Engineer: The target is a DUF1474 family protein: MNREIKDLFSDLKLLKDSFEDLKDSNGWHFDELYPYEPNHVLNKDELIGEGFSYHERRIHNNQMFDLFHLYIEQFDNIIEKFYEIEKASSENFGEESDDAKNSIKVAE
The starting design is a 68-residue minibinder: RKKFSKESIARLLVNLAIARGGSESDIEALRKSPDMDIEEMKAVQKKIAEKQGPDALYFHNFLMRHPD

Predicted structure:
């Protein structure tokens, strides 16, 4: 496996770790700021508490989304680099294969 | 749920600073944060929050509540 492919594989593994961090962050955010069961009816004090947490919930969600966007861009870049390697390999392989074929025929 | 190692916290904070257009000096400080103790890291994040407003404190404080 050539150096370029090994480097991209390393980048992909690091990106997977970043997505795992994002998943864990979302899980803790949900546990911390959405503690009630889905059908829980908020009483007056709980409703007021939700109002006090609104700003934090909005900020956290926006920052999680910014991370998600960044990681998708990084993933797109890795995919683009694989396409460039595939394109270069196809062009070189076709040319080298044809040259090798022609060389063998000539030697005959 | 999986808690956050120092390395995961640093990676998240670095990536968030990148995603939000943070300065190179702020990003580099965050890259060094795994070698910092908790108080040093809080000081760095506080300086970044002073530049970016109080909203930056919410996410930083969130991560520090879930350490490995």
């Amino acid at each position: 496996m050539n150096r370029e492919i090994k480097d991209l594989f390393s980048d992909l593994k690091l990106l997977k770790d970043s997505f795992e961090d994002l998943k864990d962050s979302n899980g803790w955010h949900f546990d911390e700021l959405y503690p009630y069961e889905p059908n829980h009816v908020l009483n007056k004090d709980e409703l007021i508490g939700e109002g006090f947490s609104y700003h934090e919930r909005r900020i956290h969600n926006n920052q999680m989304f910014d991370l998600f966007h960044l990681y998708i861009e990084q993933f797109d870049n890795i995919i683009e680099k694989f396409y460039e390697i595939e394109k270069a390999s196809s062009e070189n392989f076709g040319e080298e294969s044809d040259d090798a074929k022609n060389s063998i025929k000539v030697a005959e | 749920r999986k808690k956050f190692s120092k390395e995961s916290i640093a990676r998240l904070l670095v990536n968030l600073a990148i995603a939000r257009g943070g300065s190179e000096s702020d990003i580099e400080a965050l890259r060094k944060s795994p070698d910092m103790d908790i108080e040093e890291m809080k000081a760095v994040q506080k300086k970044i929050a002073e530049k970016q407003g109080p909203d930056a404190l919410y996410f930083h404080n969130f991560l520090m509540r879930h350490p490995d």
How does it sit?

Analyst: Every structure and outcome here is computed rather than measured. The binder's opening loop, R1 to F4, gathers around target W28. Helix 1 spans target D21, Q63, D66, L67, L70 and Y71, while helix 4 runs from target H55 and I59 to E32 and W28. This design is the current lead.

Engineer: Binder L12 rests against target D21, and binder F62 against target S25, W28, H29, E32 and H60. Does L to F at position 12, with F to Q at position 62, weaken binding?

Analyst: Yes, predicted binding is far weaker, and no reliable pose emerges. Crowding at 12 or losing the ring at 62 could be responsible.

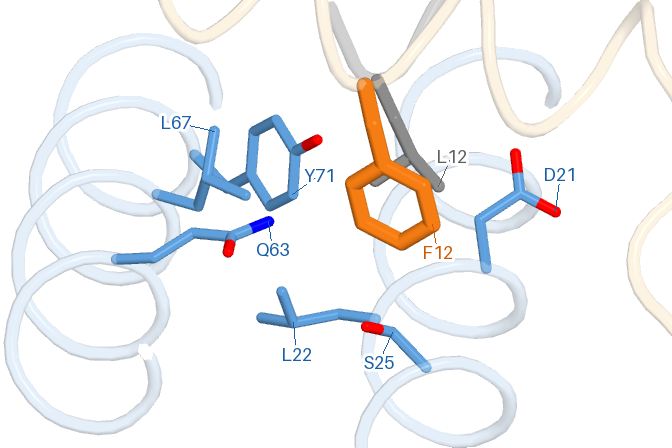
L to F at position 12, with the old side chain gray, the new one orange, and target residues including D21 and L67 blue. Only one of the repeated predictions is pictured each time, with dashes for its possible hydrogen bonds; only those that persist from model to model count as bonds in the text.

Engineer: Binder R20 forms a salt bridge with target D66. Is R to Y at position 20 likely to gain or lose affinity?

Analyst: Likely neither; predicted affinity holds. Tyrosine lies against target Q63 and D66 and hydrogen-bonds to D66, perhaps compensating for the bridge. The mutation is not kept.

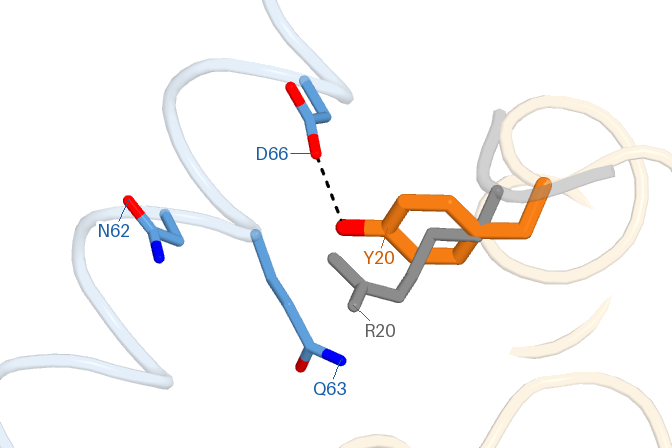
R to Y at position 20, beside target N62, Q63 and D66.

Engineer: Binder R1 hydrogen-bonds to target G27's backbone, touches W28 and pairs with D31. What verdict would you give R to E at position 1?

Analyst: Unfavourable; predicted binding goes down, with no dependable pose. Glutamate probably repels target D31, which arginine attracts.

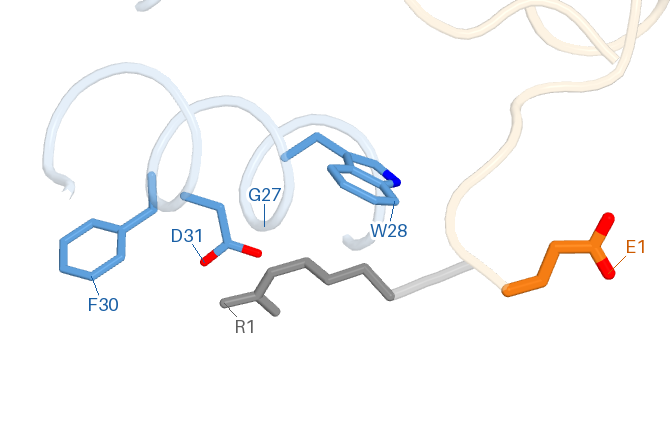
R to E at position 1, overlaid on the earlier pose near target G27, W28 and D31.

Engineer: Binder F59 contacts target H60, M64 and L67. Briefly: F to D at position 59 and binding?

Analyst: Essentially no predicted effect, so the current lead stays. Aspartate touches target Q63 instead, suggesting the ring is dispensable.

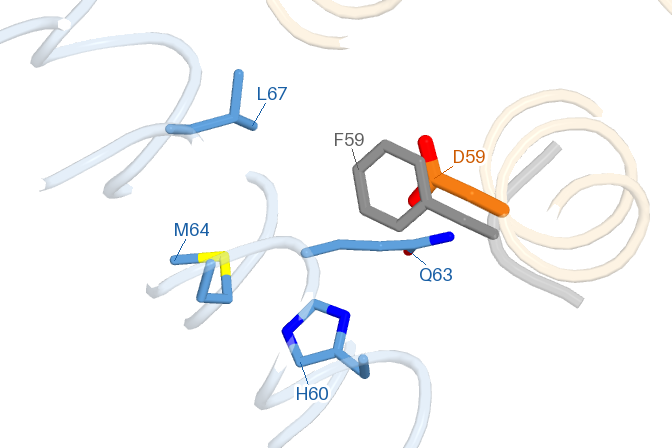
F to D at position 59, with target H60, Q63, M64 and L67.

Engineer: Binder N15 touches target L70 and Y71, hydrogen-bonding to the latter. Does N to L at position 15 make a weaker binder?

Analyst: Yes, far weaker in the prediction, and the candidate cannot be placed reliably. Leucine is similar in size, but its side chain cannot hydrogen-bond, which probably matters here.

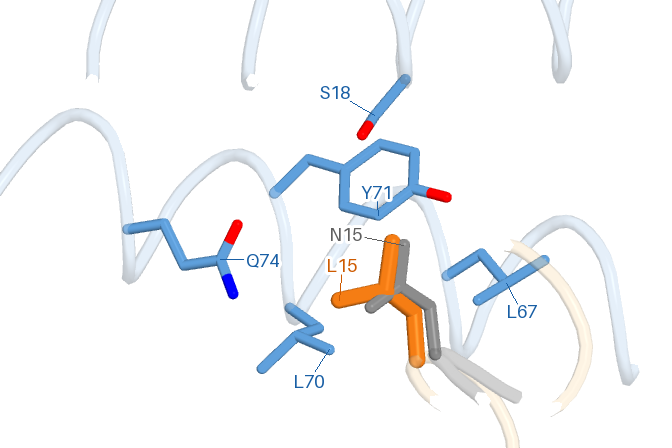
N to L at position 15, near target S18, L70 and Y71.

Engineer: Binder Y58 leans on target E56 and I59, and binder F59 on target H60, M64 and L67. Assess Y to G at position 58 with F to L at position 59.

Analyst: The pair is predicted to lose affinity, and its pose is uncertain. Glycine removes a ring and may loosen helix 4, though neither mutation is isolated.

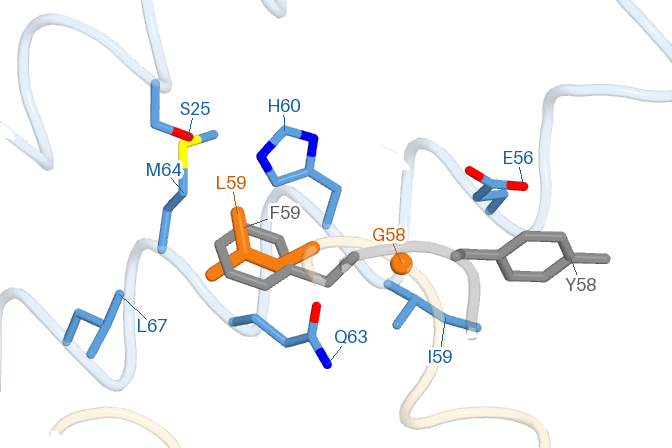
Y to G at position 58 and F to L at position 59, with target E56, I59, H60 and M64.

Engineer: Binder R11 makes a salt bridge to target D21. Your verdict on R to K at position 11?

Analyst: Neutral; predicted binding is flat, and arginine stays. Lysine hydrogen-bonds to target S18 and the backbone of target L14, plausibly a fair exchange.

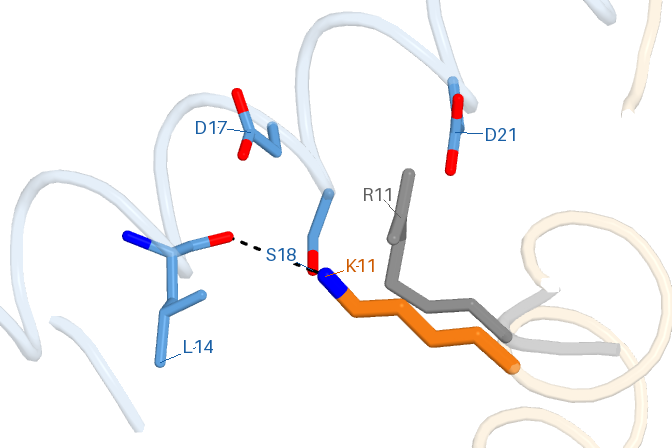
R to K at position 11, among target L14, D17, S18 and D21.

Engineer: Binder S8 only grazes target D21. Briefly: S to N at position 8?

Analyst: No appreciable effect on computed binding, so serine remains. Asparagine hydrogen-bonds to target D21, but competition from water may leave that bond worth little.

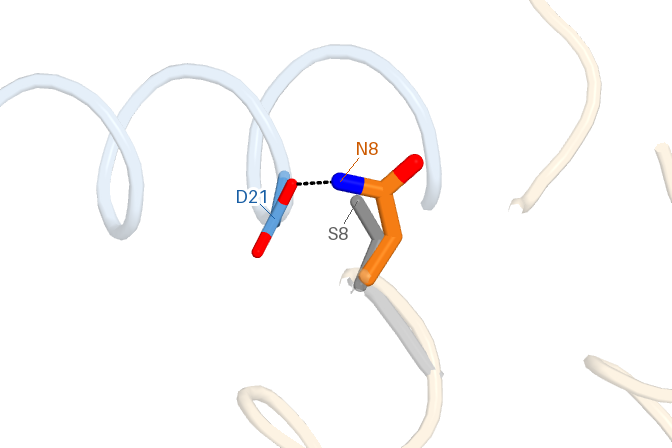
S to N at position 8, beside target D21.

Engineer: Binder R1 engages target G27, W28 and D31, while binder F4 meets target D24, S25 and W28. Does R to M at position 1, with F to Y at position 4, weaken binding?

Analyst: Yes, predicted binding falls sharply, leaving no trustworthy pose. Methionine cannot form the salt bridge, and tyrosine's hydroxyl may fit poorly; either could contribute.

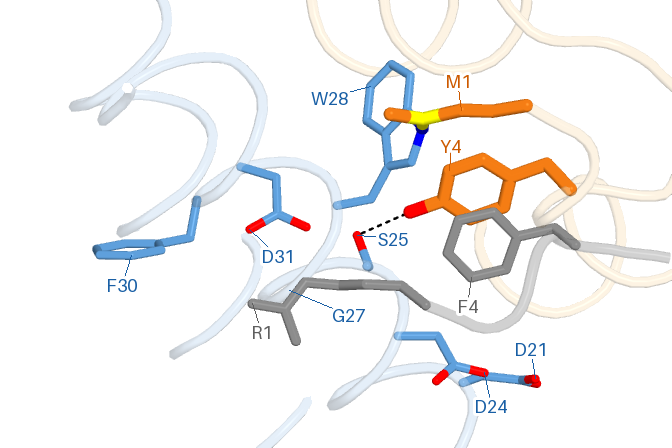
R to M at position 1 and F to Y at position 4, around target D24, W28 and D31.

Engineer: Binder R20 pairs with target D66, and binder F59 touches target H60, M64 and L67. Should R to K at position 20 with F to Q at position 59 gain or lose affinity?

Analyst: Neither; affinity is expected to hold, and the current lead stands. Lysine keeps the bridge and glutamine meets target Q63. Helix 1 gains contacts with target D17 and S18 but loses some with D66 and L70, perhaps evening out.

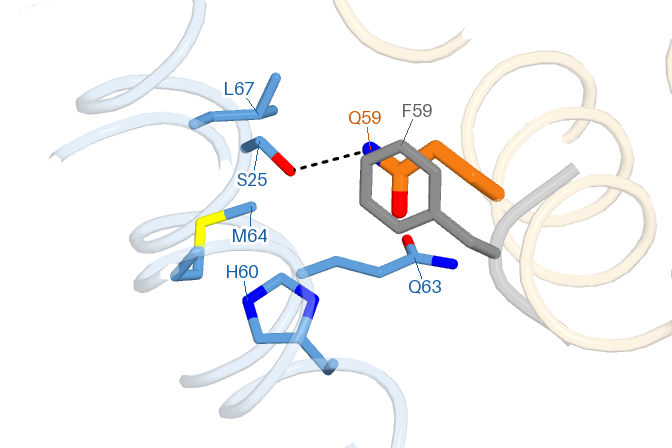
F to Q at position 59, with target H60, Q63, M64 and L67.

Engineer: Binder R11 still pairs with target D21. What is the verdict on R to F at position 11?

Analyst: Unfavourable; modelled binding drops. The ring only brushes target S18 and D21. Since lysine is tolerated, this acidic patch seems to prefer a positive hydrogen-bond donor.

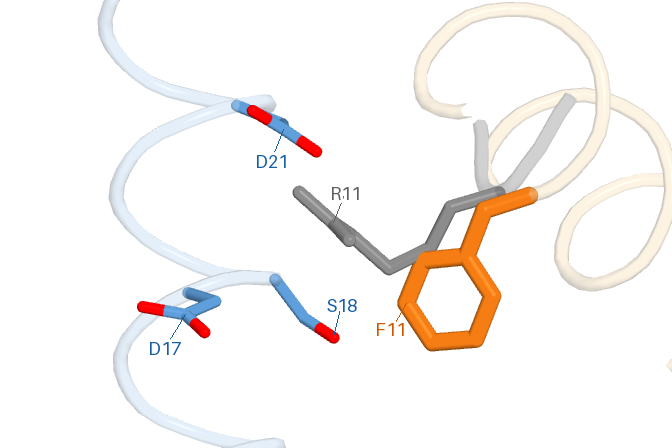
R to F at position 11, near target D17, S18 and D21.

Engineer: Binder F59 sits against target H60, M64 and L67. Briefly: F to N at position 59?

Analyst: It improves predicted binding, and this candidate becomes the current lead. Asparagine contacts target Q63. Binder R11 gains target D17 and binder N15 hydrogen-bonds to target S18, while binder Y58 leaves target E56. A short, neutral amide may fit best, but aspartate and glutamine also reach Q63, so contacts do not fully explain the gain.

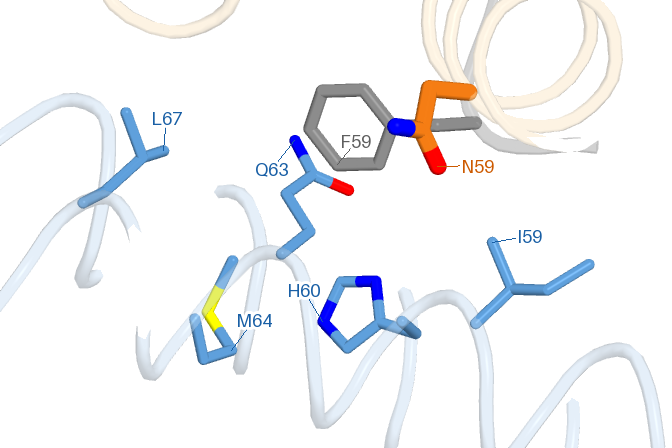
F to N at position 59, with target I59, H60, Q63 and L67.

Engineer: In that design, binder A19 nestles against target D66 and L70. Does A to G at position 19 weaken binding?

Analyst: Yes, it is predicted to be weaker. Glycine makes no lasting contact, binder I18 loses target L70, and binder R20 loses its bridge. Alanine's methyl probably supports both the packing and the helix.

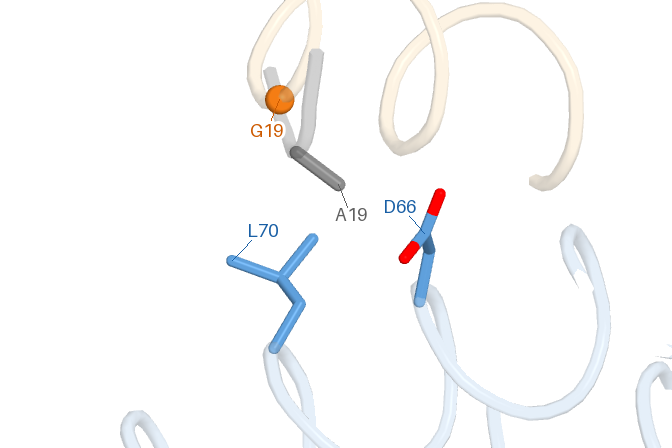
A to G at position 19, beside target D66 and L70.

Engineer: Binder D55 rests on target I59. Assess D to L at position 55.

Analyst: A large loss of affinity is predicted. Leucine still touches I59; binder Y58 regains target E56, and binder F62 loses target E32. These shifts hardly explain so large a drop, though aspartate may better suit nearby target H55.

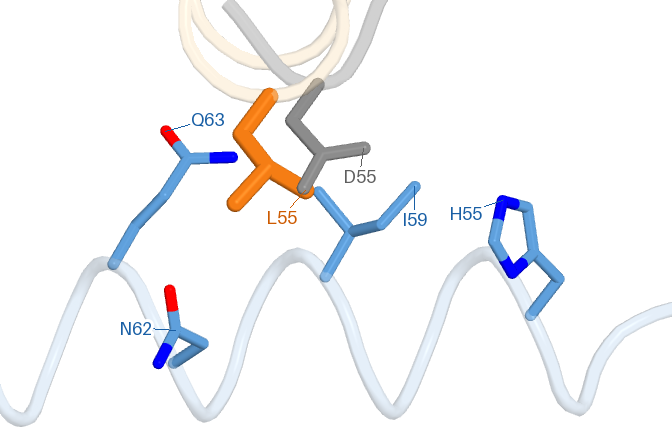
D to L at position 55, near target H55, I59 and Q63.

Engineer: Binder R20 bridges to target D66, while binder I38, in helix 3, has no consistent target contact. Your verdict on R to K at position 20 with I to S at position 38?

Analyst: Unfavourable; computed binding goes down. Lysine keeps the bridge and touches target Q63, while binder L12 shifts from target D21 to L67. Lysine is tolerated in the earlier pairing, so serine may disturb the binder's fold, but that is not isolated.

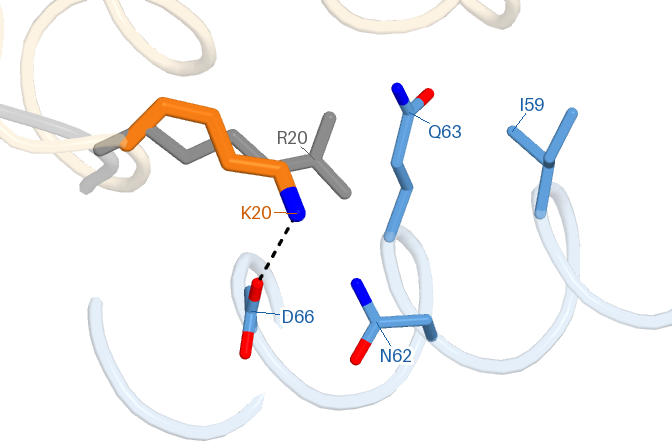
R to K at position 20, with target Q63 and D66.

Engineer: Binder S8 now hydrogen-bonds to target D21, and binder R20 pairs with target D66. Briefly: S to R at position 8 with R to N at position 20?

Analyst: They impair predicted binding. The new arginine bridges to target D21 and D24, but asparagine scarcely reaches D66, and binder R65 loses target E56. The new bridges apparently fail to offset the losses.

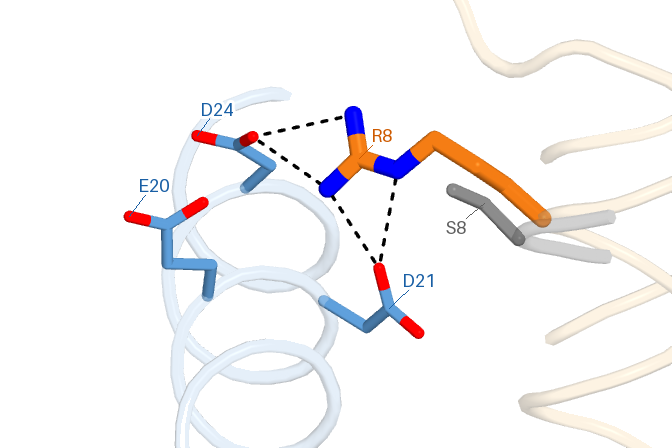
S to R at position 8, near target E20, D21 and D24.

Engineer: Binder loop residues S23 and P67 make no sustained target contact. Does S to P at position 23, with P to L at position 67, make a weaker binder?

Analyst: No, a far stronger one is predicted, and both mutations are kept. Neither new residue steadily touches the target. Binder D55 regains a hydrogen bond to target H55 and binder Y58 returns to target E56, while binder F62 loses target S25 and binder R65 loses its E56 bridge. Altered loop flexibility may seat the helices better, but the contacts leave the gain unexplained, and neither mutation can be credited alone.

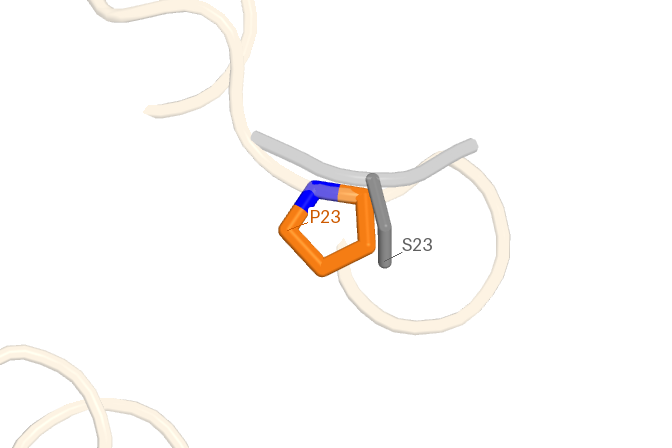
S to P at position 23, with no target residue close enough to draw.

Engineer: Which design is best overall?

Analyst: That candidate, which carries N59, P23 and L67, has a confidently modelled interface and is predicted to bind far better than the start: RKKFSKESIARLLVNLAIARGGPESDIEALRKSPDMDIEEMKAVQKKIAEKQGPDALYNHNFLMRHLD

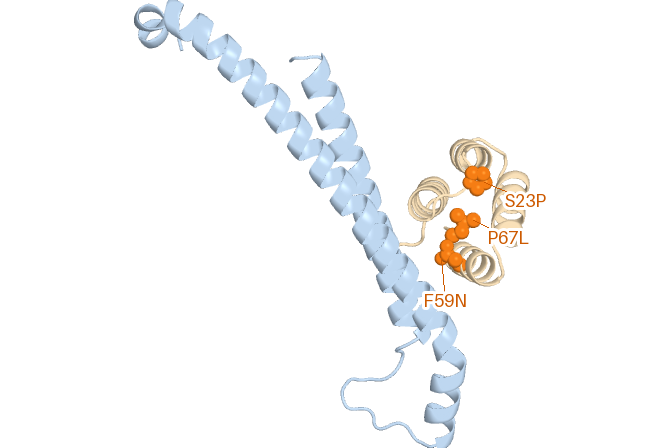
The whole final complex, with the target pale blue, the binder pale orange, and side chains that differ from the start as orange spheres.

Engineer: What does this target want from a binder?

Analyst: The predictions favour positive side chains at binder positions 1 and 11, facing target D31 and D21, a hydrogen-bonding asparagine at 15 by target Y71, and alanine at 19 against target L70. On helix 4, they favour aspartate at 55 by target H55 and asparagine at 59 by target Q63. Position 20 accepts arginine or tyrosine against target D66. Keeping the rings at 4, 58 and 62 and adding proline at 23 and leucine at 67 also look useful, although that evidence comes only from paired mutations. The predictions argue against an acid at 1, hydrophobic replacements at 11, 15 or 55, and glycine in the contacting helices.